Mutations in a nanobody against a TfoX N-terminal domain-containing protein

The most distinctive residue of this site was a tryptophan, the only one in the whole target. The target was a bacterial TfoX N-terminal domain-containing protein, and the binder was a nanobody, a single antibody domain that reaches its target mainly through three loops, CDR1, CDR2 and CDR3.

Target sequence: MGHQDFAAIVLDRLLPLGEVGARAMFGCRGLYCDGTFFGIVQGERLYLKTDPATRPAYERRGMGPFRPNARQTIASFYEVPADVLTRDDELLAWAHAAVAAQRRLKAAGHRRARQSRPGEVDAER

Starting nanobody: QVQLVESGGGLVQVGGSLRLSCVVSGSDVIFAFYGWYRQAPGKRREMVADIYTNGRAKYAGSVKGRFTISRDNAKKTSYLQMNNVKPEDTGVYYCRLVGFDSYWGQGTQVTVSS

The predicted pose of the binder on its target:
């Protein structure tokens, strides 16, 4: 983790969401809200969890999925537009939608796990 | 498309109470919170209260302890309960829905009289 870093700045602005924090990952930081993994920071870029309901908002801004390296794409996390990063109320709203999306996906995953066959995997999880 | 309609404004005596409502219609939009804002003549529109989907609320210092924001998700409605109103609470009260975009109502007038 860096000294004064972008992840810490983002989390300070997101304090109204709940209990927020960061955890180190390879080459990035994972962002959590009340135990829900909702975001990724790499460099000075923020990527937030999406699902089919939220992703169009990113796509119409020309944003794409998180690529941690040349070989990987994490298809459910999308880059936050720079203008959203500059406004506290917008950043908070987009992050809240990400937390909600992750919670919906976890809830759906529990129901599918009770009913689904092994090996059926949704990339949105 | 999303529309917000505020209601419940009007004349209220100093020390009295008033309850504002904001009903969201046409919404399948993902949003983070309702906000209530107010604007007195000649002044900037100011935040009064926010309520998030998890039920957490934030208040402007000038209304804390007197106003309560709430929401009813089944009715797609936010409420602002205004108690112990003061002359400085006079203004147009706007509901705001904050998500990927912001949506505003047209406002409801609250006038506090002695």

Residues were numbered straight along each chain, not by an antibody scheme. The tryptophan was W94, on a helical surface it shared with L92, A93, H96 and A97. Arginines such as R60 and R104 and acids such as D51 and D89 lay around it, so the site offered both grease and charge. Everything said here about structure and binding was calculated, not observed in an experiment. The starting nanobody was the first baseline, and the model could not place it reliably on the target, so its contacts were unknown. Each mutant was compared with the baseline of the moment, and replaced it only by ranking better.

1. The first mutant carried two mutations, F33->R in CDR1 and D101->E in CDR3. The first swapped an aromatic ring for a positive charge; the second kept the negative charge and lengthened the side chain. What F33 and D101 touched beforehand could not be said. In the prediction the mutant came out level with the baseline, which stayed. R33 and E101 had no reliable placement either, so the contacts gave no explanation.

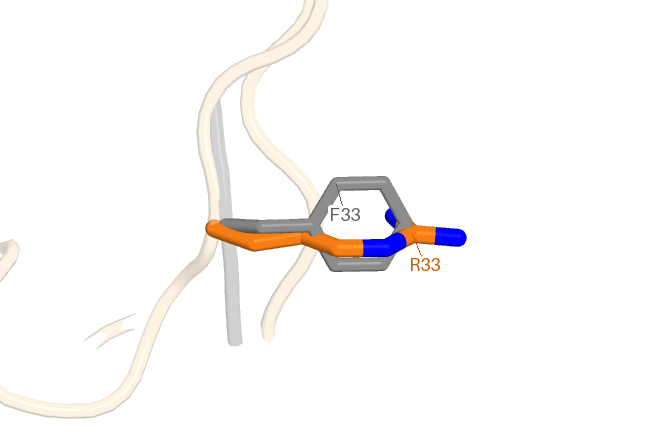
Close-up of F33->R, with the old side chain gray and the new one orange, the old binder laid onto the new pose; target residues would be blue, but none is close enough to be drawn. Here and below, any dashes link polar atoms that lie close in one sampled model; the discussion ignores those that don't recur across predictions.

2. The next mutant combined A32->L in CDR1 with G99->A in CDR3. Both mutations added bulk, and neither original residue had a dependable contact to report. The mutant ranked worse in the prediction, and the baseline was kept. The new side chains could not be placed with confidence, so the reason stayed open.

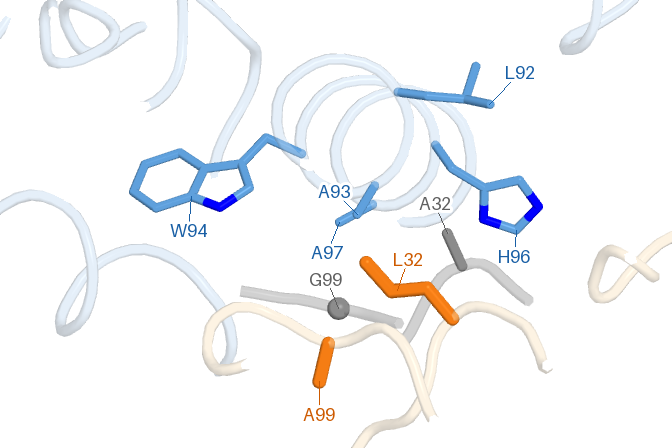
Close-up of A32->L and G99->A, with target residues L92, A93, W94, H96 and A97.

3. Here A32 changed again, this time A32->M, together with K58->F in CDR2. A small residue became a long, flexible one, and a positive charge gave way to an aromatic ring. Neither old side chain had a trustworthy position. This pair was predicted to diminish binding, so the baseline stood. With M32 and F58 also unplaced, the model did not show which mutation mattered.

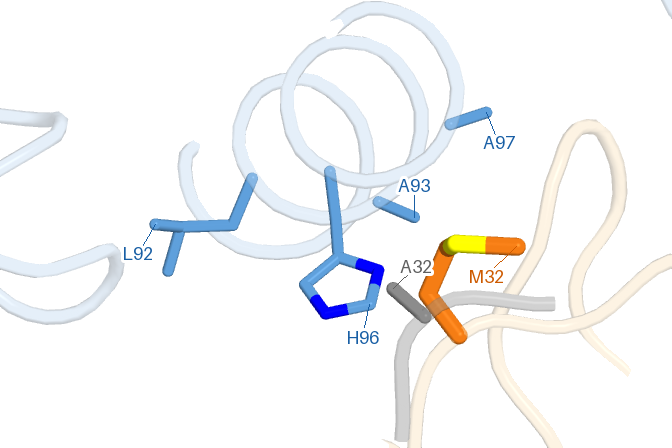
Close-up of A32->M, with target residues L92, A93, H96 and A97.

4. Three mutations came together: A32->S in CDR1, and G99->V and F100->W in CDR3. They brought a small polar group, a branched side chain in place of glycine, and a larger aromatic ring. Again the old contacts were unknown. The mutant was computed to be unfavorable, and the baseline did not change. No reliable new contacts appeared, and the three effects could not be separated.

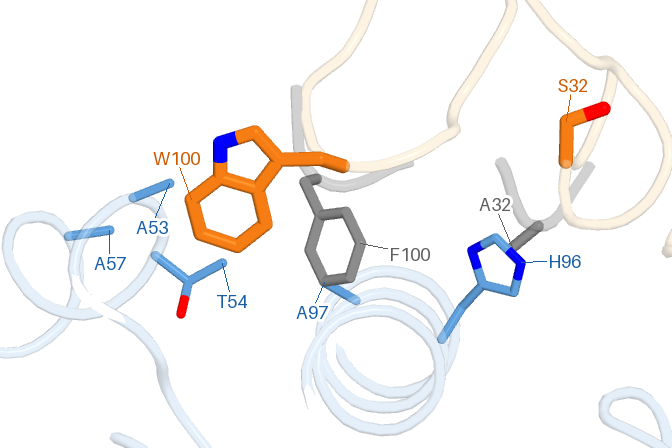
Close-up of F100->W and A32->S, the old binder laid onto the new pose, with target residues A53, T54, A57, H96 and A97.

5. Two neighbors in CDR3 changed next, V98->L and F100->P. The first lengthened a greasy side chain; the second replaced a ring with proline, which restricts the backbone. Neither V98 nor F100 had an assigned partner on the target. The mutant came out behind in the prediction, leaving the baseline as it was. The pose was still unreliable, so the contacts could not say why.

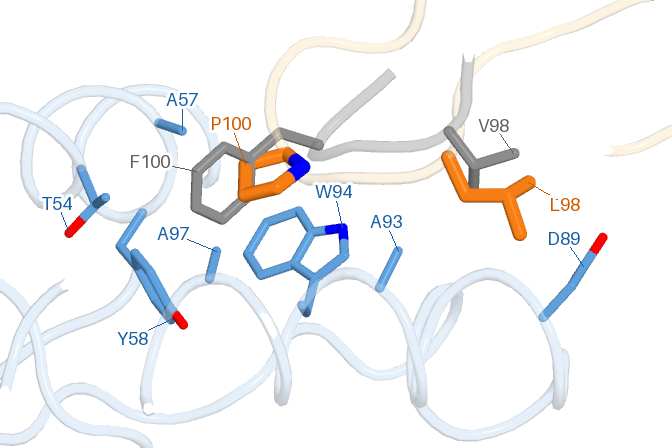
Close-up of F100->P and V98->L, with target residues T54, A57, Y58, D89, A93, W94 and A97.

6. This mutant paired I30->D in CDR1 with F100->L in CDR3. One greasy residue became an acid, and a bulky ring became a smaller aliphatic side chain. The old residues had no dependable contacts. The pair was predicted to boost binding, and it became the new baseline. The model could now place the binder: L100 sat against the target's T54, A57, W94 and A97, while D30 only grazed H96. A likely reason is that leucine suited this greasy pocket, though the two mutations were never separated.

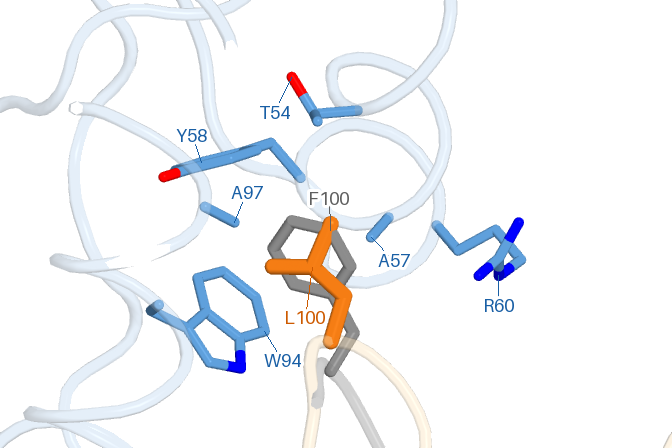
Close-up of F100->L, with target residues T54, A57, Y58, R60, W94 and A97.

7. Three greasy residues of the new baseline changed at once: F31->L and F33->L in CDR1, and L100->T in CDR3. F31 had rested on H96 and A97, F33 on D89, L92 and A93, and L100 on T54, A57, W94 and A97. The mutant ranked far worse in the prediction, so the baseline remained. All three placements were lost. Shrinking two rings and making position 100 more polar probably cost too much hydrophobic contact, but the shares could not be divided.

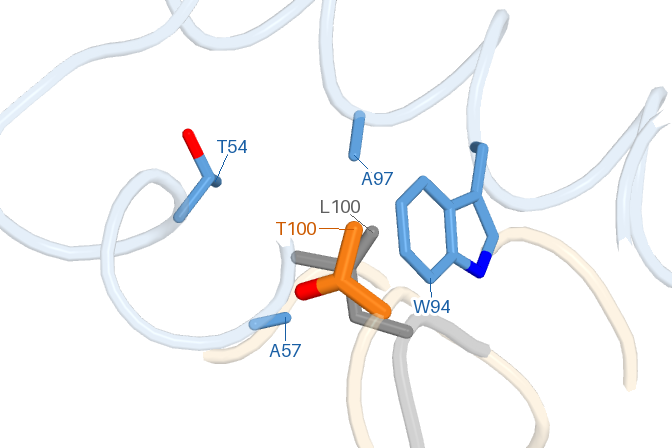
Close-up of L100->T, with target residues T54, A57, W94 and A97.

8. Against the same baseline came Y52->F in CDR2, which removed only a hydroxyl, and V98->L in CDR3. Y52 had leaned on P16 and L92, and V98 on D89 and E90. The prediction put the mutant about even with the baseline, which was retained. F52 kept both of its neighbors. L98 kept D89 but not E90, and the binder's R96 lost a salt bridge with E90. These small changes fitted a flat result.

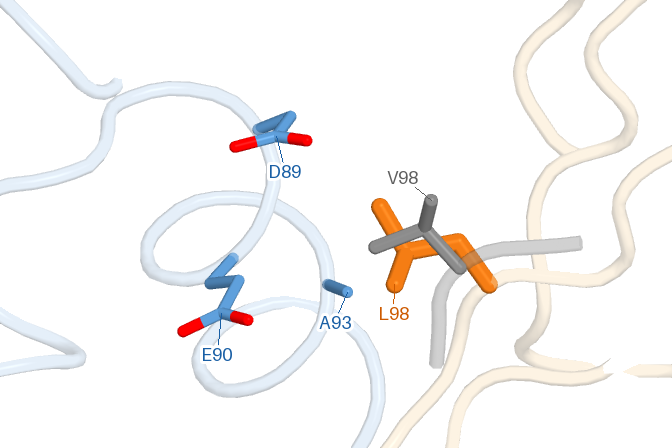
Close-up of V98->L, with target residues D89, E90 and A93.

9. The next mutant held F31->H in CDR1 with Y52->F and T53->N in CDR2. F31 had covered H96 and A97, Y52 had touched P16 and L92, and T53 had sat against H96. The mutant was computed to be strongly favorable, and all three mutations passed into the baseline. H31 kept the old contacts of F31 and added a hydrogen bond to H96. F52 now met L92 and H96, and N53 stayed on H96. F33 let go of A93, and R96 lost its salt bridge with E90. The polar ring of histidine may have helped, but it was not tested alone.

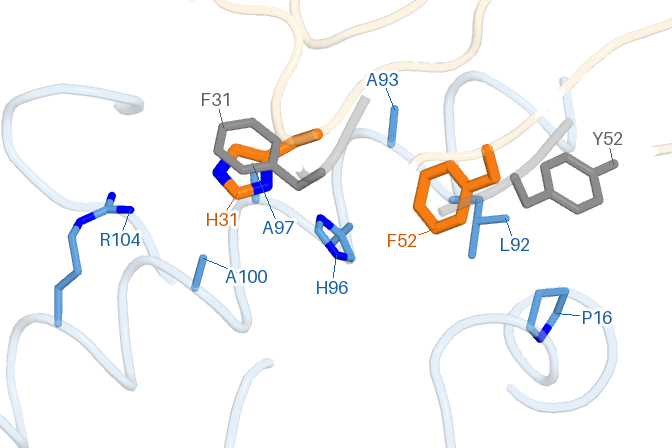
Close-up of F31->H and Y52->F, with target residues P16, L92, A93, H96, A97, A100 and R104.

10. One mutation here was a return, N53->T in CDR2; the other was V98->L in CDR3. N53 had rested on H96, and V98 on D89 and E90. The mutant came out far ahead in the prediction and became the baseline. The whole pose shifted. T53 now made hydrogen bonds to H96 through both its side chain and its backbone, while L98 only brushed A93. D30 gained a salt bridge with R104, and H31 exchanged its contacts with H96 for a hydrogen bond to D51. F33 moved off D89. The new polar and charged pairings probably helped, but the credit belonged to the pair of mutations.

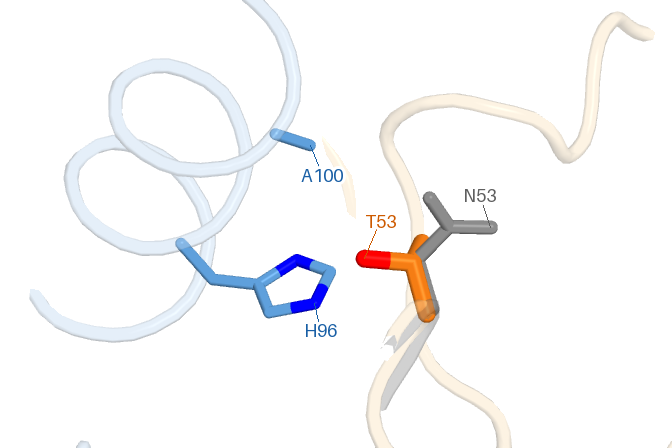
Close-up of N53->T, the old binder laid onto the new pose, with target residues H96 and A100.

11. Two CDR1 positions changed next, H31->Q and F33->L. H31 had hydrogen-bonded to D51 and touched T54, A97, A100, A101 and R104; F33 had lain against L92, A93 and H96. The mutant ranked worse in the prediction, and the baseline held. Q31 found no lasting partner, and L33 met only D89. The pose shifted, so D30 traded its salt bridge with R104 for contacts with H96 and A97, and T53 lost its backbone hydrogen bond to H96. The likely cost was the broad contact that the two rings had supplied.

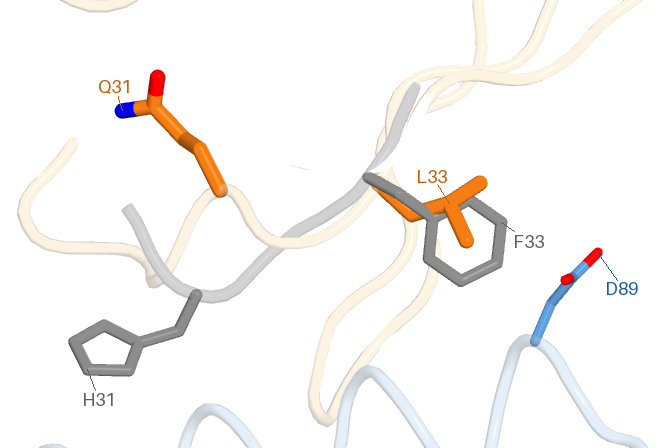
Close-up of H31->Q and F33->L, the old binder laid onto the new pose, with target residue D89.

12. In CDR3, G99->A was combined with L100->P. G99 had lightly touched A93 and W94. L100 had filled the space among T54, A57, W94 and A97, with a backbone hydrogen bond to W94. This mutant was predicted to diminish binding greatly, and the baseline stayed in place. Neither new residue could be placed. Proline has no backbone N-H to offer and a more rigid shape, so it may have disturbed the loop; the extra methyl at 99 could not be ruled out.

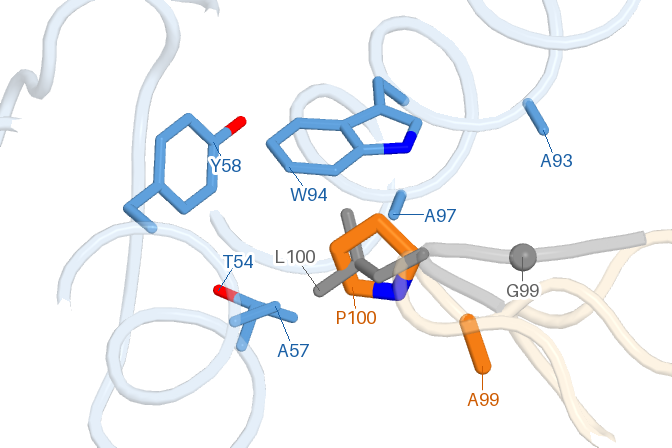
Close-up of L100->P and G99->A, with target residues T54, A57, Y58, A93, W94 and A97.

13. A32->R in CDR1 came with L100->S in CDR3. A32 had made slight contact with H96, and L100 had the same greasy surroundings and backbone hydrogen bond as before. The mutant came out far behind in the prediction, so the baseline was unchanged. Both placements disappeared. Serine is small and polar, a poor replacement for leucine among greasy neighbors, while the large, charged arginine may also have done harm.

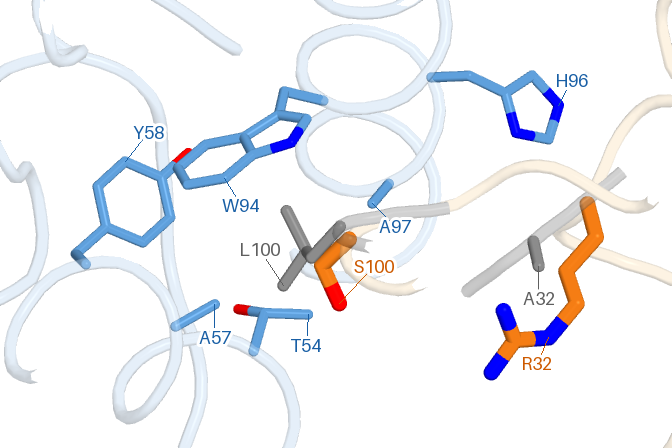
Close-up of L100->S and A32->R, with target residues T54, A57, Y58, W94, H96 and A97.

14. This mutant joined T53->S in CDR2 with R96->V and G99->D in CDR3. T53 had held H96 through two kinds of hydrogen bond and direct contact. R96 had formed a salt bridge with D89, although the like-charged R87 was nearby, and G99 had grazed A93 and W94. The combination was computed to be highly unfavorable, and the baseline survived. No new contact could be trusted. Valine cannot replace the charge of R96, one plausible loss among three.

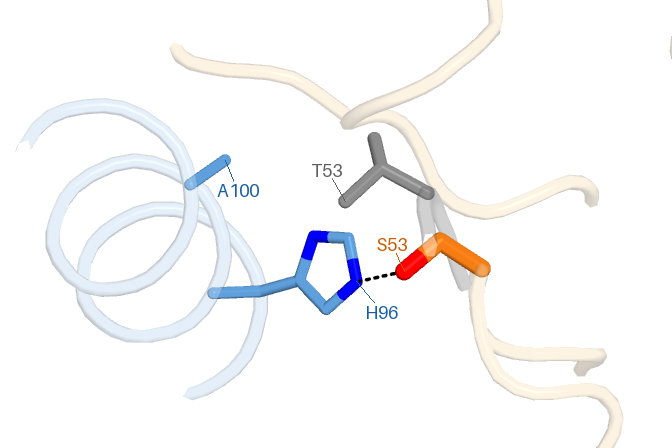
Close-up of T53->S, with target residues H96 and A100.

15. Three more mutations came together: A32->P in CDR1, with G99->E and L100->R in CDR3. A32 had touched H96 lightly, G99 had skimmed A93 and W94, and L100 had been buried against T54, A57, W94 and A97. The mutant ranked far worse in the prediction, and the baseline carried on. None of the new residues had a reliable position. Placing charge at 99 and 100, beside a largely greasy surface, was a likely problem, with proline at 32 a possible second one.

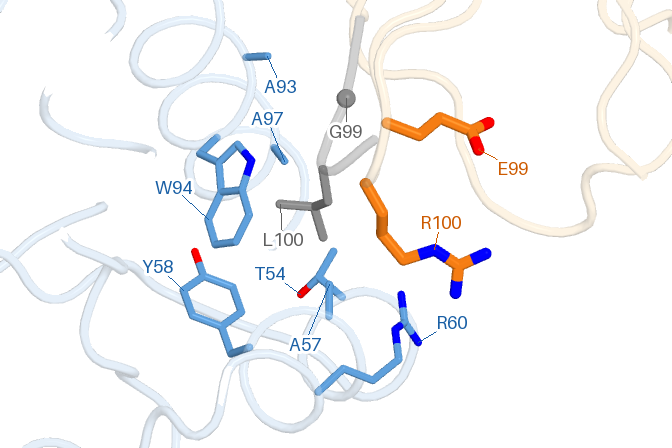
Close-up of L100->R and G99->E, the variant laid onto the earlier design's pose, with target residues T54, A57, Y58, R60, A93, W94 and A97.

16. Y34->I in CDR1 was paired with T53->S in CDR2. Y34 had no lasting contact with the target, whereas T53 had bonded to H96 and rested against it. The mutant was predicted to diminish binding by a wide margin, so the baseline was not replaced. S53 kept both hydrogen bonds but lost the close contact, which fits the missing methyl group. Elsewhere, D30 lost its salt bridge with R104 and H31 its hydrogen bond to D51, though L98 gained contact with D89. I34 still touched nothing steadily.

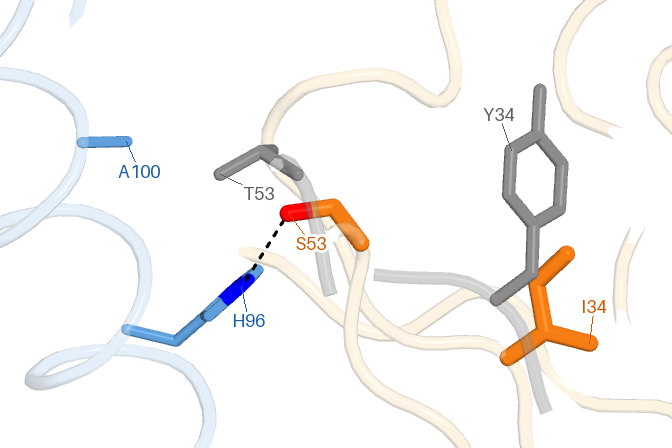
Close-up of T53->S and Y34->I, with target residues H96 and A100.

17. T53->R in CDR2 was joined by L98->W in CDR3. T53 had the same hold on H96, and L98 had just reached A93. The mutant came out far behind in the prediction, and the baseline stayed. W98 gained contact with D89, E90 and A93, but R53 kept only contact with H96, without the hydrogen bonds. The pose shifted, H31 lost D51, and the binder's D50 came close to the like-charged D89. Larger side chains brought new contacts, but apparently at the expense of better-matched ones.

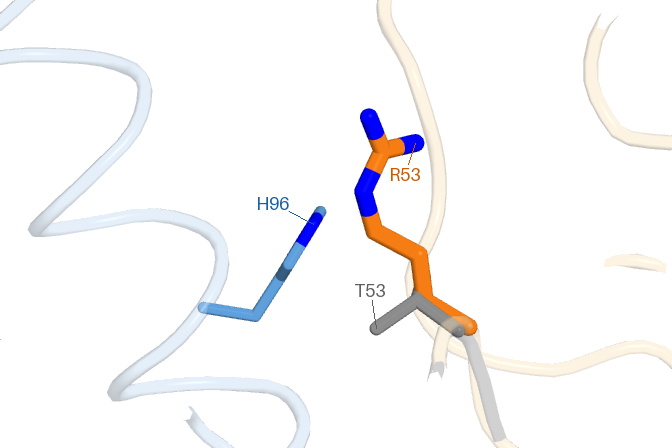
Close-up of T53->R, the old binder laid onto the new pose, with target residue H96.

The overall best was therefore the tenth mutant, predicted to bind far better than the start and placed with confidence. It differed from the start by I30->D, F31->H, Y52->F, V98->L and F100->L.

Best design: QVQLVESGGGLVQVGGSLRLSCVVSGSDVDHAFYGWYRQAPGKRREMVADIFTNGRAKYAGSVKGRFTISRDNAKKTSYLQMNNVKPEDTGVYYCRLLGLDSYWGQGTQVTVSS

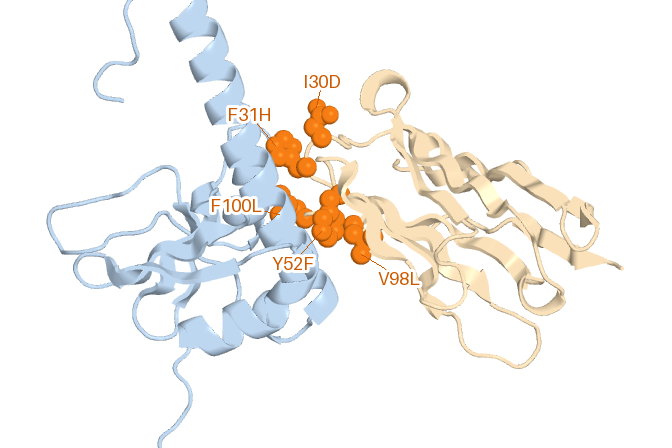
The whole final complex, with the target pale blue, the binder pale orange, and the side chains that differ from the start shown as orange spheres.

What did this target want from a binder? At position 100, the predictions favored leucine, set among T54, A57, W94 and A97. Phenylalanine, tryptophan, proline, threonine, serine and arginine all belonged to lower-ranking designs, though always with other changes present. At 53, threonine suited H96 best: asparagine, serine and arginine each trailed it, again in company. In CDR1, an acid at 30 could pair with R104, histidine at 31 could reach D51, and phenylalanine at 33 covered L92, A93 and H96. Leucine at 33 appeared only in losing mutants, while arginine there was neutral before any reliable pose existed.

Phenylalanine at 52 lay against P16, L17 and H96. Several charged residues also looked worth keeping on the evidence of their contacts: R56 with D34 and the backbone of L17, R96 with D89, and D101 with R60. K58 rested on P16. Leucine at 98 was neutral in one setting and part of a large gain in another, so its value seemed to depend on context.

The predictions gave reasons to avoid polar or charged side chains at 100, and to be wary of any replacement at A32 or G99, since every one tried there fell behind, though never alone. The broader lesson was to put grease against the W94 surface, opposite charges beside the arginines and acids, and a small hydrogen-bonding residue at H96.